The target was the protein component of ribonuclease P from the Microgenomates group, possibly just one domain of it, and the binder was an antibody Fv.

Target sequence: MILSSSYRLKTSKRIEEVKANGSFIQNPNFGVCIVKRGDNDNSKFAFVVSTKISKGAVHRNRINRSLHEGVRRSMYKVPKGYDFVFLAKRVLDKKSTEEIIRDVESFFAGLKL

Starting binder: VH: QVQLQESGPGLVKPSETLSLTCTVSGFGVDDYDLHWVRQAPGKGLEWLGVILGGGLTAYNTPFTSRLTISVDTSKNQFSLKLSSVTAADTAVYYCARTEEYVIAHWGQGTLVTVSS VL: EIVLTQSPDFQSVTPKEKVTITCRASQSVGKNLHWYQQKPDQSPKLLIKHASTLVSGIPSRFSGSGSGTDFTLTINSLEAEDAATYYCQQNKRSRQTFGQGTKLEIK

Predicted starting complex, target first:
């Protein structure tokens, strides 16, 4: 369920750049910051699941894996050359893995880049 | 009824921390994006930052080292702390809530003066 | 940072005239531009959201238009109560910004 390293943003510096400069799209489940890099390399993803969303590391890890799997299933819709940072919202702590995966799939189904 | 009200000291000494609380009613602080905006006397609106429903924050760049926005769900409040204040931080401070991610509900504002 | 530049800074206007205020963004914000009215000693009030959508309860003499970088707020028949400062605001980015404001005065 975890994305391979070729699809992950690798540094805190890049994650913060995407958060600061990216287009910000929100729904009830998460916010997403998106930057077009302008190259033909894989789009890359990061997922921020704050301790304030859930007290338990097990719950945060489940949310993180669910977001990863949702993106993995949606990858065929994602053009190359973008960086994405997902900012999880508290509602995800109350959702099942399958619900979170569907929420991510719905996001990409409606996404216009 | 959606209501927001700012509270806190009206006078703060230079170099100290400005601390304000917004008490909200008609909604839960966890359920909406909540903003702080300020307005220096005779000047325009300046966005300070936001706390998202998940507790994540985004701050205006000049304030990233000095500003903390936090929530207290048990009291249905959110707060602003601005450290190391100067006279330039004298302003009316507003708390605000979004409607569908657009700022739509504002508190009355509270004047904070930074003076010796 | 997305800078919003309003024009004019100040305008003295006669009731019943048509008033136009512009907002230019330093980068495209799409339709993520919103207009606020602030009367003296009052909190701001949302007038127009998403460039052109009139907020419920706001008089129909207010309208907004534009997309991308160039936006306009129009008051089609100014009332005396419309004397206020008007601000544009963008939420295209997580860091949000306001324009510097346009003050309208009567007479």
């Amino acid at each position: 369920m975890i994305l391979s390293s070729s699809y992950r943003l690798k540094t805190s510096k890049r994650i913060e750049e995407v958060k600061a400069n990216g287009s910000f799209i929100q729904n009830p489940n998460f916010g997403v910051c998106i930057v077009k890099r302008g190259d033909n390399d894989n789009s890359k993803f990061a997922f921020v699941v704050s301790t304030k969303i859930s007290k338990g590391a097990v719950h945060r890890n489940r949310i993180n894996r669910s977001l990863h799997e949702g993106v993995r299933r949606s990858m065929y819709k994602v053009p190359k050359g973008y960086d994405f940072v997902f900012l999880a919202k508290r509602v995800l702590d109350k959702k099942s893995t399958e619900e979170i995966i569907r929420d991510v799939e719905s996001f990409f189904a409606g996404l216009k880049l | 009824q959606v209501q927001l009200q700012e509270s806190g000291p009206g006078l703060v000494k230079p170099s100290e921390t400005l601390s304000l609380t917004c008490t909200v009613s008609g909604f839960g602080v966890d359920d909406y994006d909540l903003h702080w905006v300020r307005q220096a006397p005779g000047k325009g609106l300046e966005w300070l930052g936001v706390i998202l429903g998940g507790g994540l924050t985004a701050y205006n760049t000049p304030f990233t080292s000095r500003l903390t926005i936090s929530v207290d769900t048990s009291k249905n409040q959110f707060s602003l702390k601005l450290s190391s204040v100067t006279a330039a931080d004298t302003a009316v401070y507003y708390c605000a809530r979004t409607e569908e991610y657009v700022i739509a509900h504002w508190g009355q504002g509270t004047l904070v003066t930074v003076s010796s | 940072e997305i800078v919003l530049t309003q024009s004019p800074d100040f305008q003295s206007v006669t009731p019943k005239e048509k008033v136009t205020i512009t907002c230019r963004a330093s980068q495209s914000v799409g339709k993520n531009l919103h207009w606020y009215q602030q009367k003296p000693d009052q909190s701001p009030k949302l007038l127009i959201k998403h460039a052109s959508t009139l907020v419920s309860g706001i008089p129909s003499r207010f309208s907004g238009s534009g997309s991308g970088t160039d936006f306009t707020l129009t008051i089609n028949s100014l009332e005396a109560e419309d004397a206020a400062t008007y601000y544009c605001q963008q939420n295209k980015r997580s860091r949000q910004t306001f324009g510097q404001g346009t003050k309208l005065e009567i007479k």

Numbering is sequential along each chain. Binder residues carry VH or VL, and unprefixed residues belong to the target.

The site included strands bearing S23, F24, Q26, N27 and L87, flanked by helix and loop residues such as N21, K89 and R90. At the start, VH L52 and VL S94 lay against F24, whose backbone hydrogen-bonded to that of VL K92. VH D33 and VH Y101 met Q26, VL R93 met N21, and VH D30 formed a salt bridge with R90.

Each round edited the best design so far, called the template. All structures and outcomes here reflect a computational prediction of the interface, not a laboratory measurement.

## Round 1: VH G54W

With VH G54W, predicted binding went down. The glycine in CDR-H2 had only grazed the surface around I53 and K89, and the tryptophan variant could not be placed reliably. Perhaps the loop lacked room for so large a ring, or needed glycine's flexibility. The starting design remained the template.

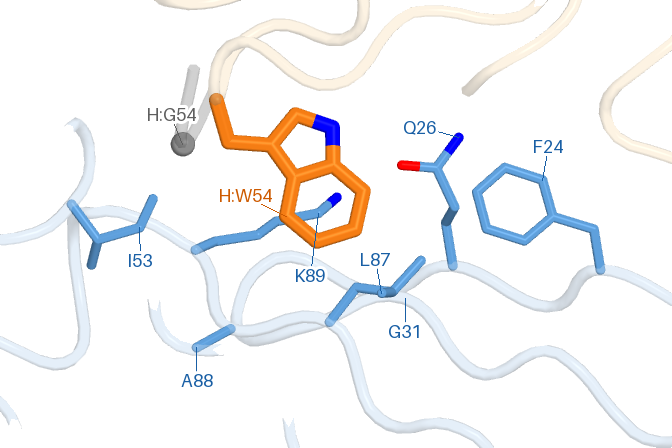
VH G54W near target I53, L87 and K89, with the old side chain gray, the new one orange and target residues blue. Dashes in these pictures mark polar contacts in a single prediction; the text counts only contacts that most of the models share.

## Round 2: VH D33L

Following VH D33L, the binder was predicted to bind far less tightly, and the edit was dropped. The aspartate had hydrogen-bonded to Q26. No dependable pose emerged, but leucine's side chain cannot form that bond, which suggests that the polar pairing mattered.

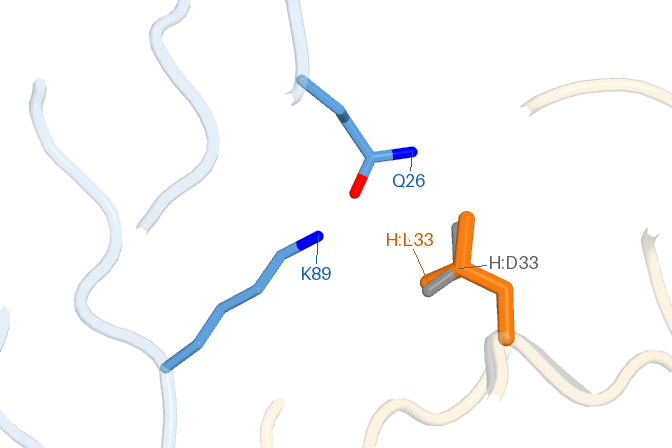
VH D33L overlaid on the template's pose, beside target Q26 and K89.

## Round 3: VH D30E + VH Y101N + VL K92L

The modelled grip of the VH D30E + VH Y101N + VL K92L variant was far looser. These edits lengthened the acid paired with R90, removed the ring resting on Q26 and N27, and replaced the lysine against S23. The new contacts were uncertain and no single edit could be blamed. None was kept.

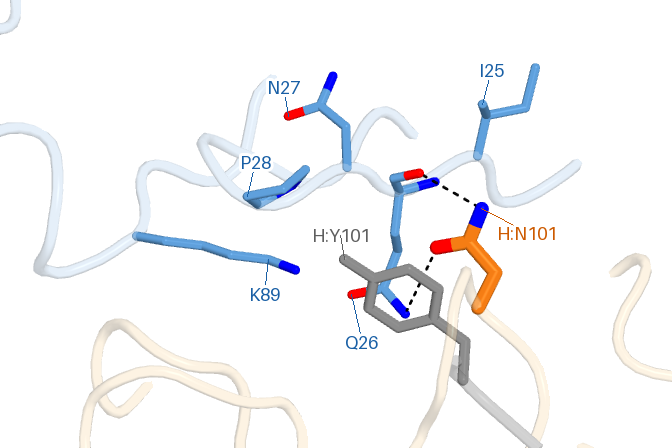
VH Y101N beside target Q26, N27 and P28.

## Round 4: VL R93W

VL R93W was expected to lower affinity sharply and was discarded. The arginine had lain against N21 and G22 and hydrogen-bonded to the N21 backbone. A rigid, bulky indole may have fitted this edge poorly, though there was no trustworthy pose to show it.

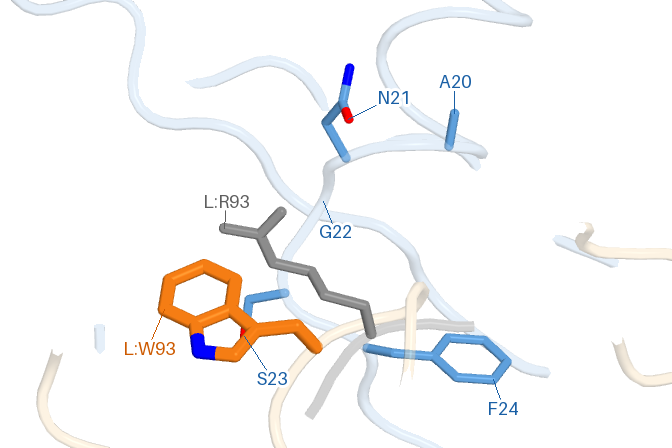
VL R93W beside target A20, N21 and G22.

## Round 5: VH L52I

When VH L52I was made, predicted binding rose greatly. Isoleucine kept the contact with F24 and also reached K89. Nearby, the backbones of VH G53 and VH G54 gained hydrogen bonds to R90, and VH L56 traded S50 for I53, while VL R93 lost touch with G22.

Isoleucine is as large as leucine but branches closer to the backbone, so its shape may have settled CDR-H2 against the target. This variant became the template.

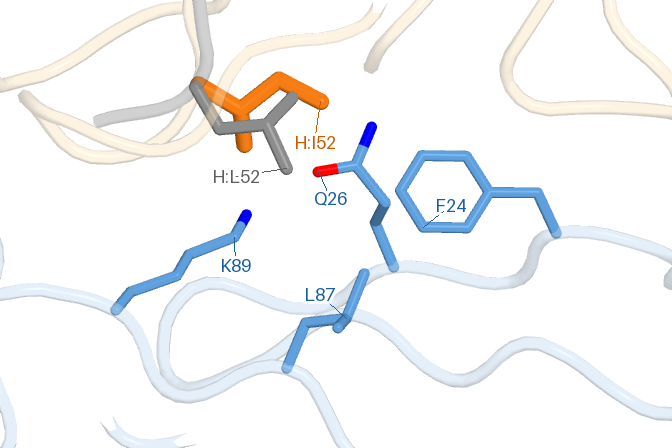
VH L52I among target F24, Q26, L87 and K89.

## Round 6: VH D30G + VH I52L + VL R93L

After VH D30G + VH I52L + VL R93L, the binder was predicted to hold far less tightly, and the template stood. Glycine removed the charge that paired with R90, VH I52L undid the previous gain, and the arginine beside N21 was replaced. The first two were plausible costs, but the unresolved complex could not separate them.

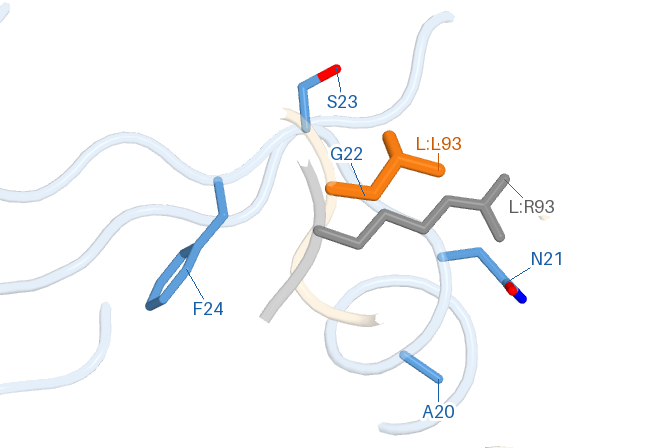
VL R93L near target N21, G22 and S23.

## Round 7: VH Y101K

The VH Y101K variant's computed grip was much looser, so tyrosine stayed. It had rested on Q26 and N27 and hydrogen-bonded to the N27 backbone, whereas lysine gave no convincing pose. A flexible, charged chain was probably a poor substitute for the flat ring.

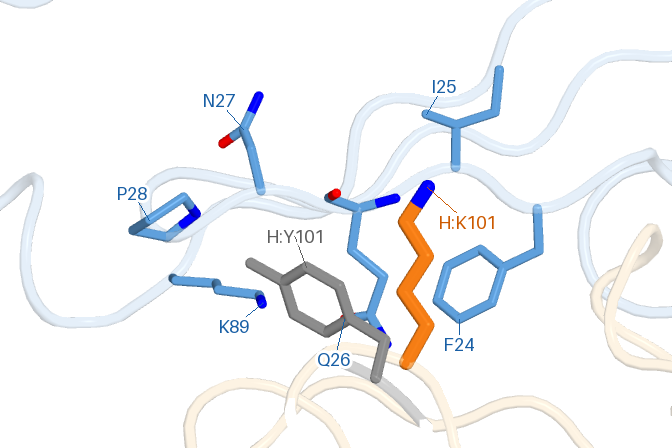
VH Y101K near target Q26, N27 and K89.

## Round 8: VH I52L + VH L56S + VL K92R

VH I52L + VH L56S + VL K92R was expected to cut affinity severely and was not kept. It reversed the favorable isoleucine edit, shrank the leucine touching I53 and L87, and exchanged the basic residue at S23. Poorer CDR-H2 packing was one possible cause, but the variant's placement was too uncertain to tell.

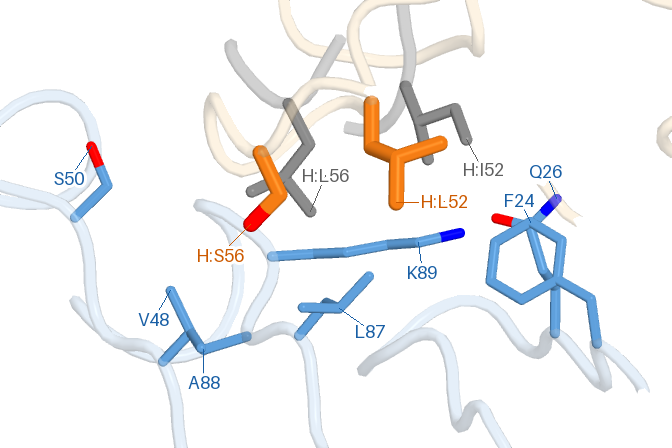
VH I52L + VH L56S near target F24, V48, L87 and K89.

## Round 9: VH Y101S

With VH Y101S, predicted binding fell steeply, and the template was unchanged. No reliable contacts replaced those with Q26 and N27. Serine retains a hydroxyl but lacks tyrosine's reach and broad face, so this result, like the lysine one, pointed to the ring's importance.

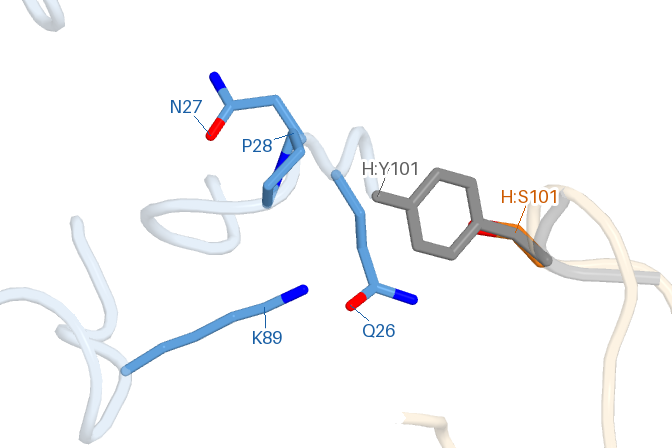
VH Y101S overlaid on the template's pose, near target Q26, N27 and P28.

## Round 10: VL R93L

Following VL R93L alone, the binder was predicted to bind about as tightly as the template, which was retained. Leucine gave up the hydrogen bond to N21 and only brushed the stretch from A20 to F24. Arginine's contacts therefore seemed dispensable, and tryptophan's penalty more likely came from its bulk. Suspicion for round 6 shifted toward the VH edits.

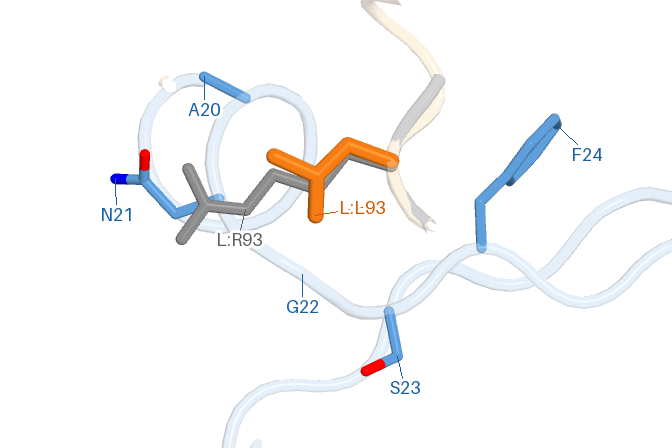
VL R93L along target A20 to F24.

## Round 11: VL K92R

The VL K92R variant's modelled grip was essentially no tighter or looser, and lysine stayed. Both residues touched and hydrogen-bonded to S23, and both paired with the F24 backbone. A bond between backbones needs no particular side chain, which may explain the tolerance.

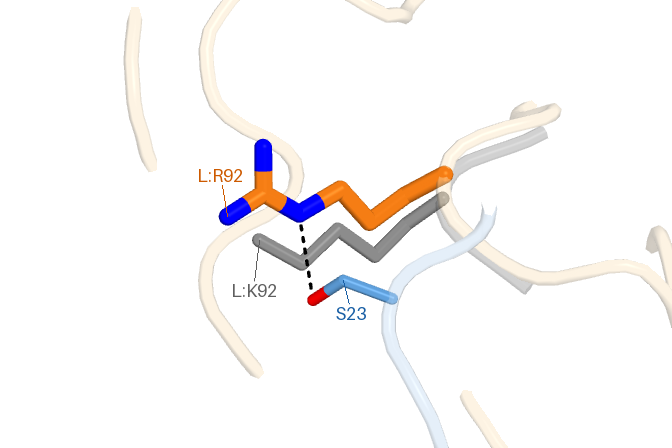
VL K92R beside target S23.

## Round 12: VL S94L

VL S94L was expected to raise affinity greatly. In the template, serine had touched only F24, while leucine reached both F24 and C33. Covering more of this nonpolar patch probably outweighed the accompanying loss of the hydrogen bond from VH Y101 to N27. The edit joined VH L52I in the new template.

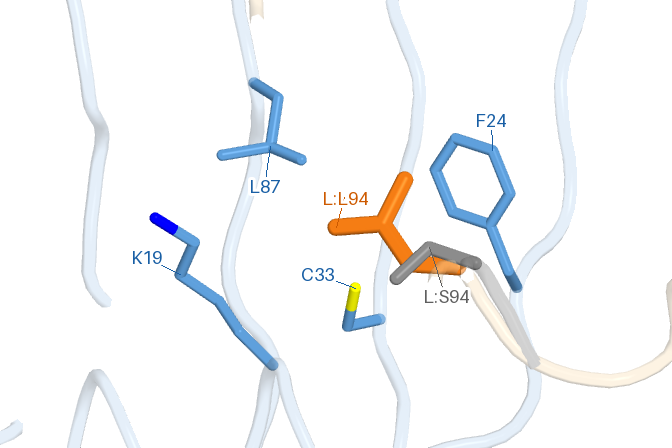
VL S94L among target K19, F24, C33 and L87.

## Round 13: VH G53P + VH Y101A + VL R93S

When VH G53P + VH Y101A + VL R93S was made, predicted binding dropped sharply, and the set was rejected. No clear pose remained. Proline restricts the backbone and lacks an amide hydrogen, which could have disrupted the bond to R90, while alanine removed the ring from Q26 and N27. Neither effect could be separated from the change beside N21.

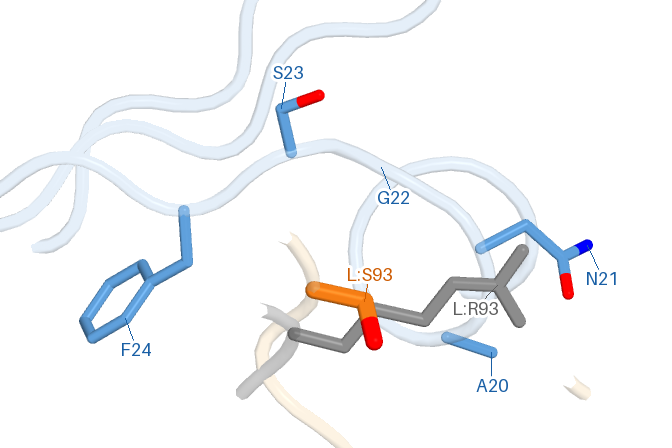
VL R93S near target A20, N21 and G22.

## Round 14: VH I52L

Following VH I52L alone, the binder was predicted to bind less tightly, so isoleucine stayed. Leucine held F24 but lost Q26 and K89. The backbone bond between VH G53 and R90 also disappeared, although VH Y101 regained its bond to N27. This supported the idea that isoleucine helped position the neighboring glycines.

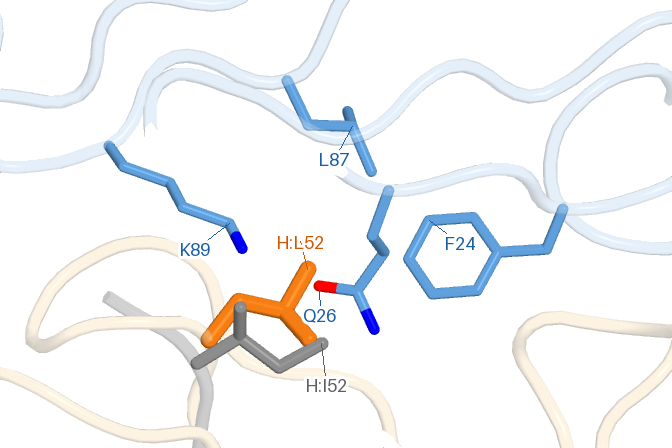
VH I52L among target F24, Q26, L87 and K89.

## Round 15: VH G53N

The VH G53N variant's computed grip was looser, and it was set aside. Glycine had bonded to R90 backbone to backbone. Asparagine lay against K89 and R90 and still hydrogen-bonded to the R90 backbone, so the contacts did not readily explain the decline.

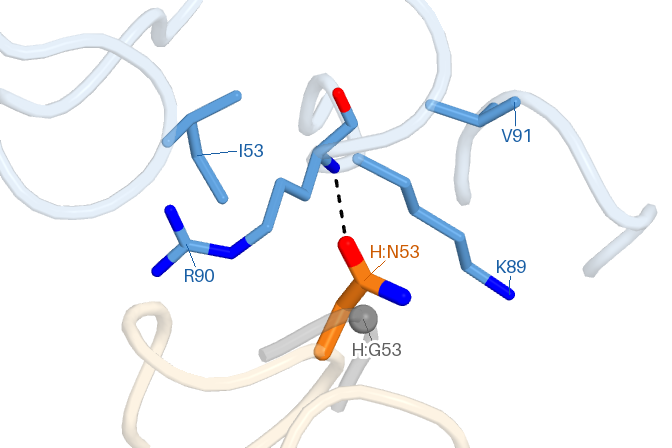
VH G53N beside target K89, R90 and V91.

## Round 16: VH Y101D + VL R93N + VL L94K

VH Y101D + VL R93N + VL L94K was expected to lower affinity greatly and was not carried forward. Besides altering the residue at N21, it put charges where a ring had covered Q26 and N27 and where leucine had covered F24 and C33. Burying either charge could have been costly, but no credible pose was available to check.

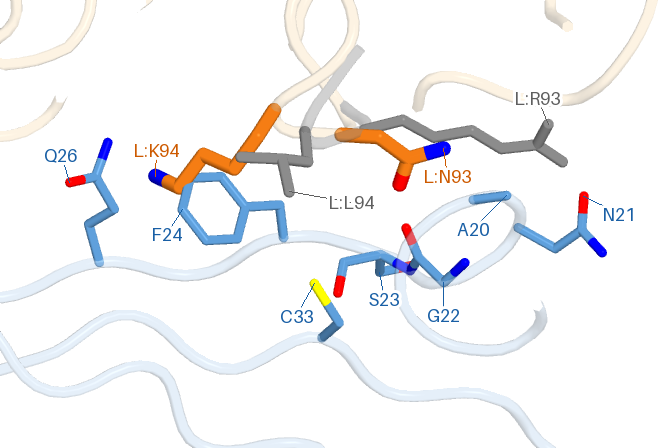
VL L94K + VL R93N overlaid on the template's pose, near target N21, F24 and C33.

## Round 17: VH G53A + VH G55R + VL K92F

With VH G53A + VH G55R + VL K92F, predicted binding went far down, and the template held. The binder shifted, VH positions 53 and 54 lost their bonds to R90, and the alanine merely skimmed K89. VH R55 pressed against K52, I53 and R90 and bonded to the K52 backbone, but brought its positive charge close to R90. VL F92 preserved the lysine's contacts, so repulsion and lost bonds at CDR-H2 seemed the likelier causes.

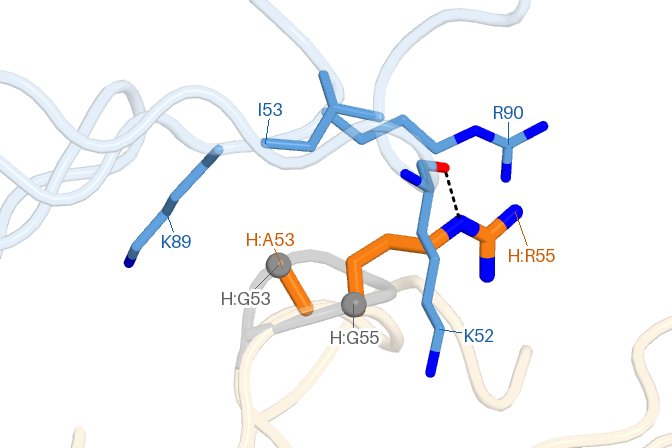
VH G55R + VH G53A near target K52, I53, K89 and R90.

## Round 18: VH I52L + VH G53D + VH L56S

Following VH I52L + VH G53D + VH L56S, the binder was predicted to bind more tightly, and all three edits entered the template. VH L52 again kept only F24, but VH D53 now lay against K89 and bonded to the R90 backbone, while VH S56 still touched L87.

Elsewhere, R90 gained a salt bridge with VH D31 and a bond to the VH D30 backbone, and the VH T57 backbone bonded to K19. VH G54 lost its bond to R90, and VL K92 its packing with S23. An acid plausibly suited this basic patch better than asparagine had, but VH G53D was never tested alone, so the credit belonged to the combination.

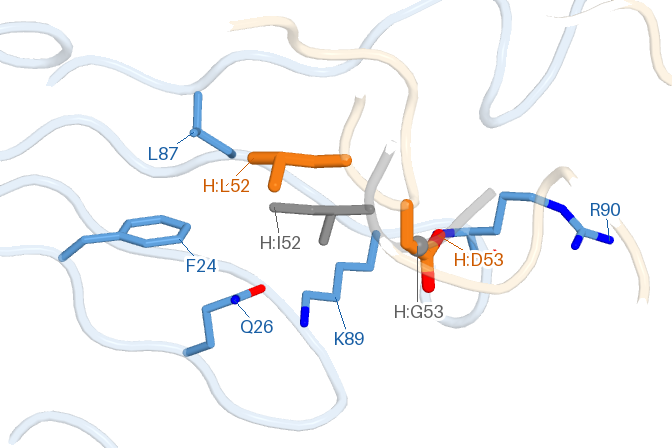
VH I52L + VH G53D near target F24, K89 and R90.

## The best design and what the target favored

The round 18 variant was the best overall, with a confidently modelled interface and predicted binding far better than at the start. Because VH position 52 had returned to leucine, its net edits were VH G53D + VH L56S + VL S94L.

Final binder: VH: QVQLQESGPGLVKPSETLSLTCTVSGFGVDDYDLHWVRQAPGKGLEWLGVILDGGSTAYNTPFTSRLTISVDTSKNQFSLKLSSVTAADTAVYYCARTEEYVIAHWGQGTLVTVSS VL: EIVLTQSPDFQSVTPKEKVTITCRASQSVGKNLHWYQQKPDQSPKLLIKHASTLVSGIPSRFSGSGSGTDFTLTINSLEAEDAATYYCQQNKRLRQTFGQGTKLEIK

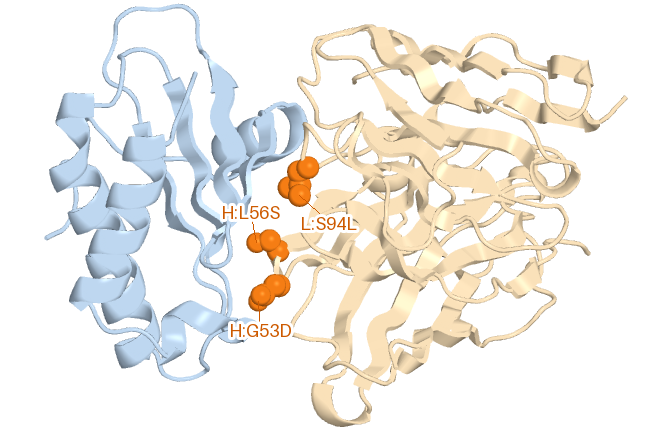
The final complex, with the target pale blue, the binder pale orange and side chains that differ from the start as orange spheres.

The predictions favored nonpolar cover for F24, with leucine at VL 94 extending to C33 and a branched aliphatic residue at VH 52. Isoleucine did better there while VH 53 was glycine, but leucine served alongside VH D53 and VH S56. Around K89 and R90, they favored the acidic group of VH D30, VH D31 and VH D53. At Q26 and N27, they favored aspartate at VH 33 and tyrosine at VH 101. VL 92 bonded through its backbone and accepted lysine or arginine, while VL 93 accepted arginine or leucine.

The predictions argued against tryptophan at VH 54 or VL 93, leucine at VH 33, asparagine at VH 53 and loss of the VH 101 ring. More tentatively, since the evidence came from combined edits, they also discouraged positive charge beside R90 and a charged side chain on the patch formed by F24 and C33.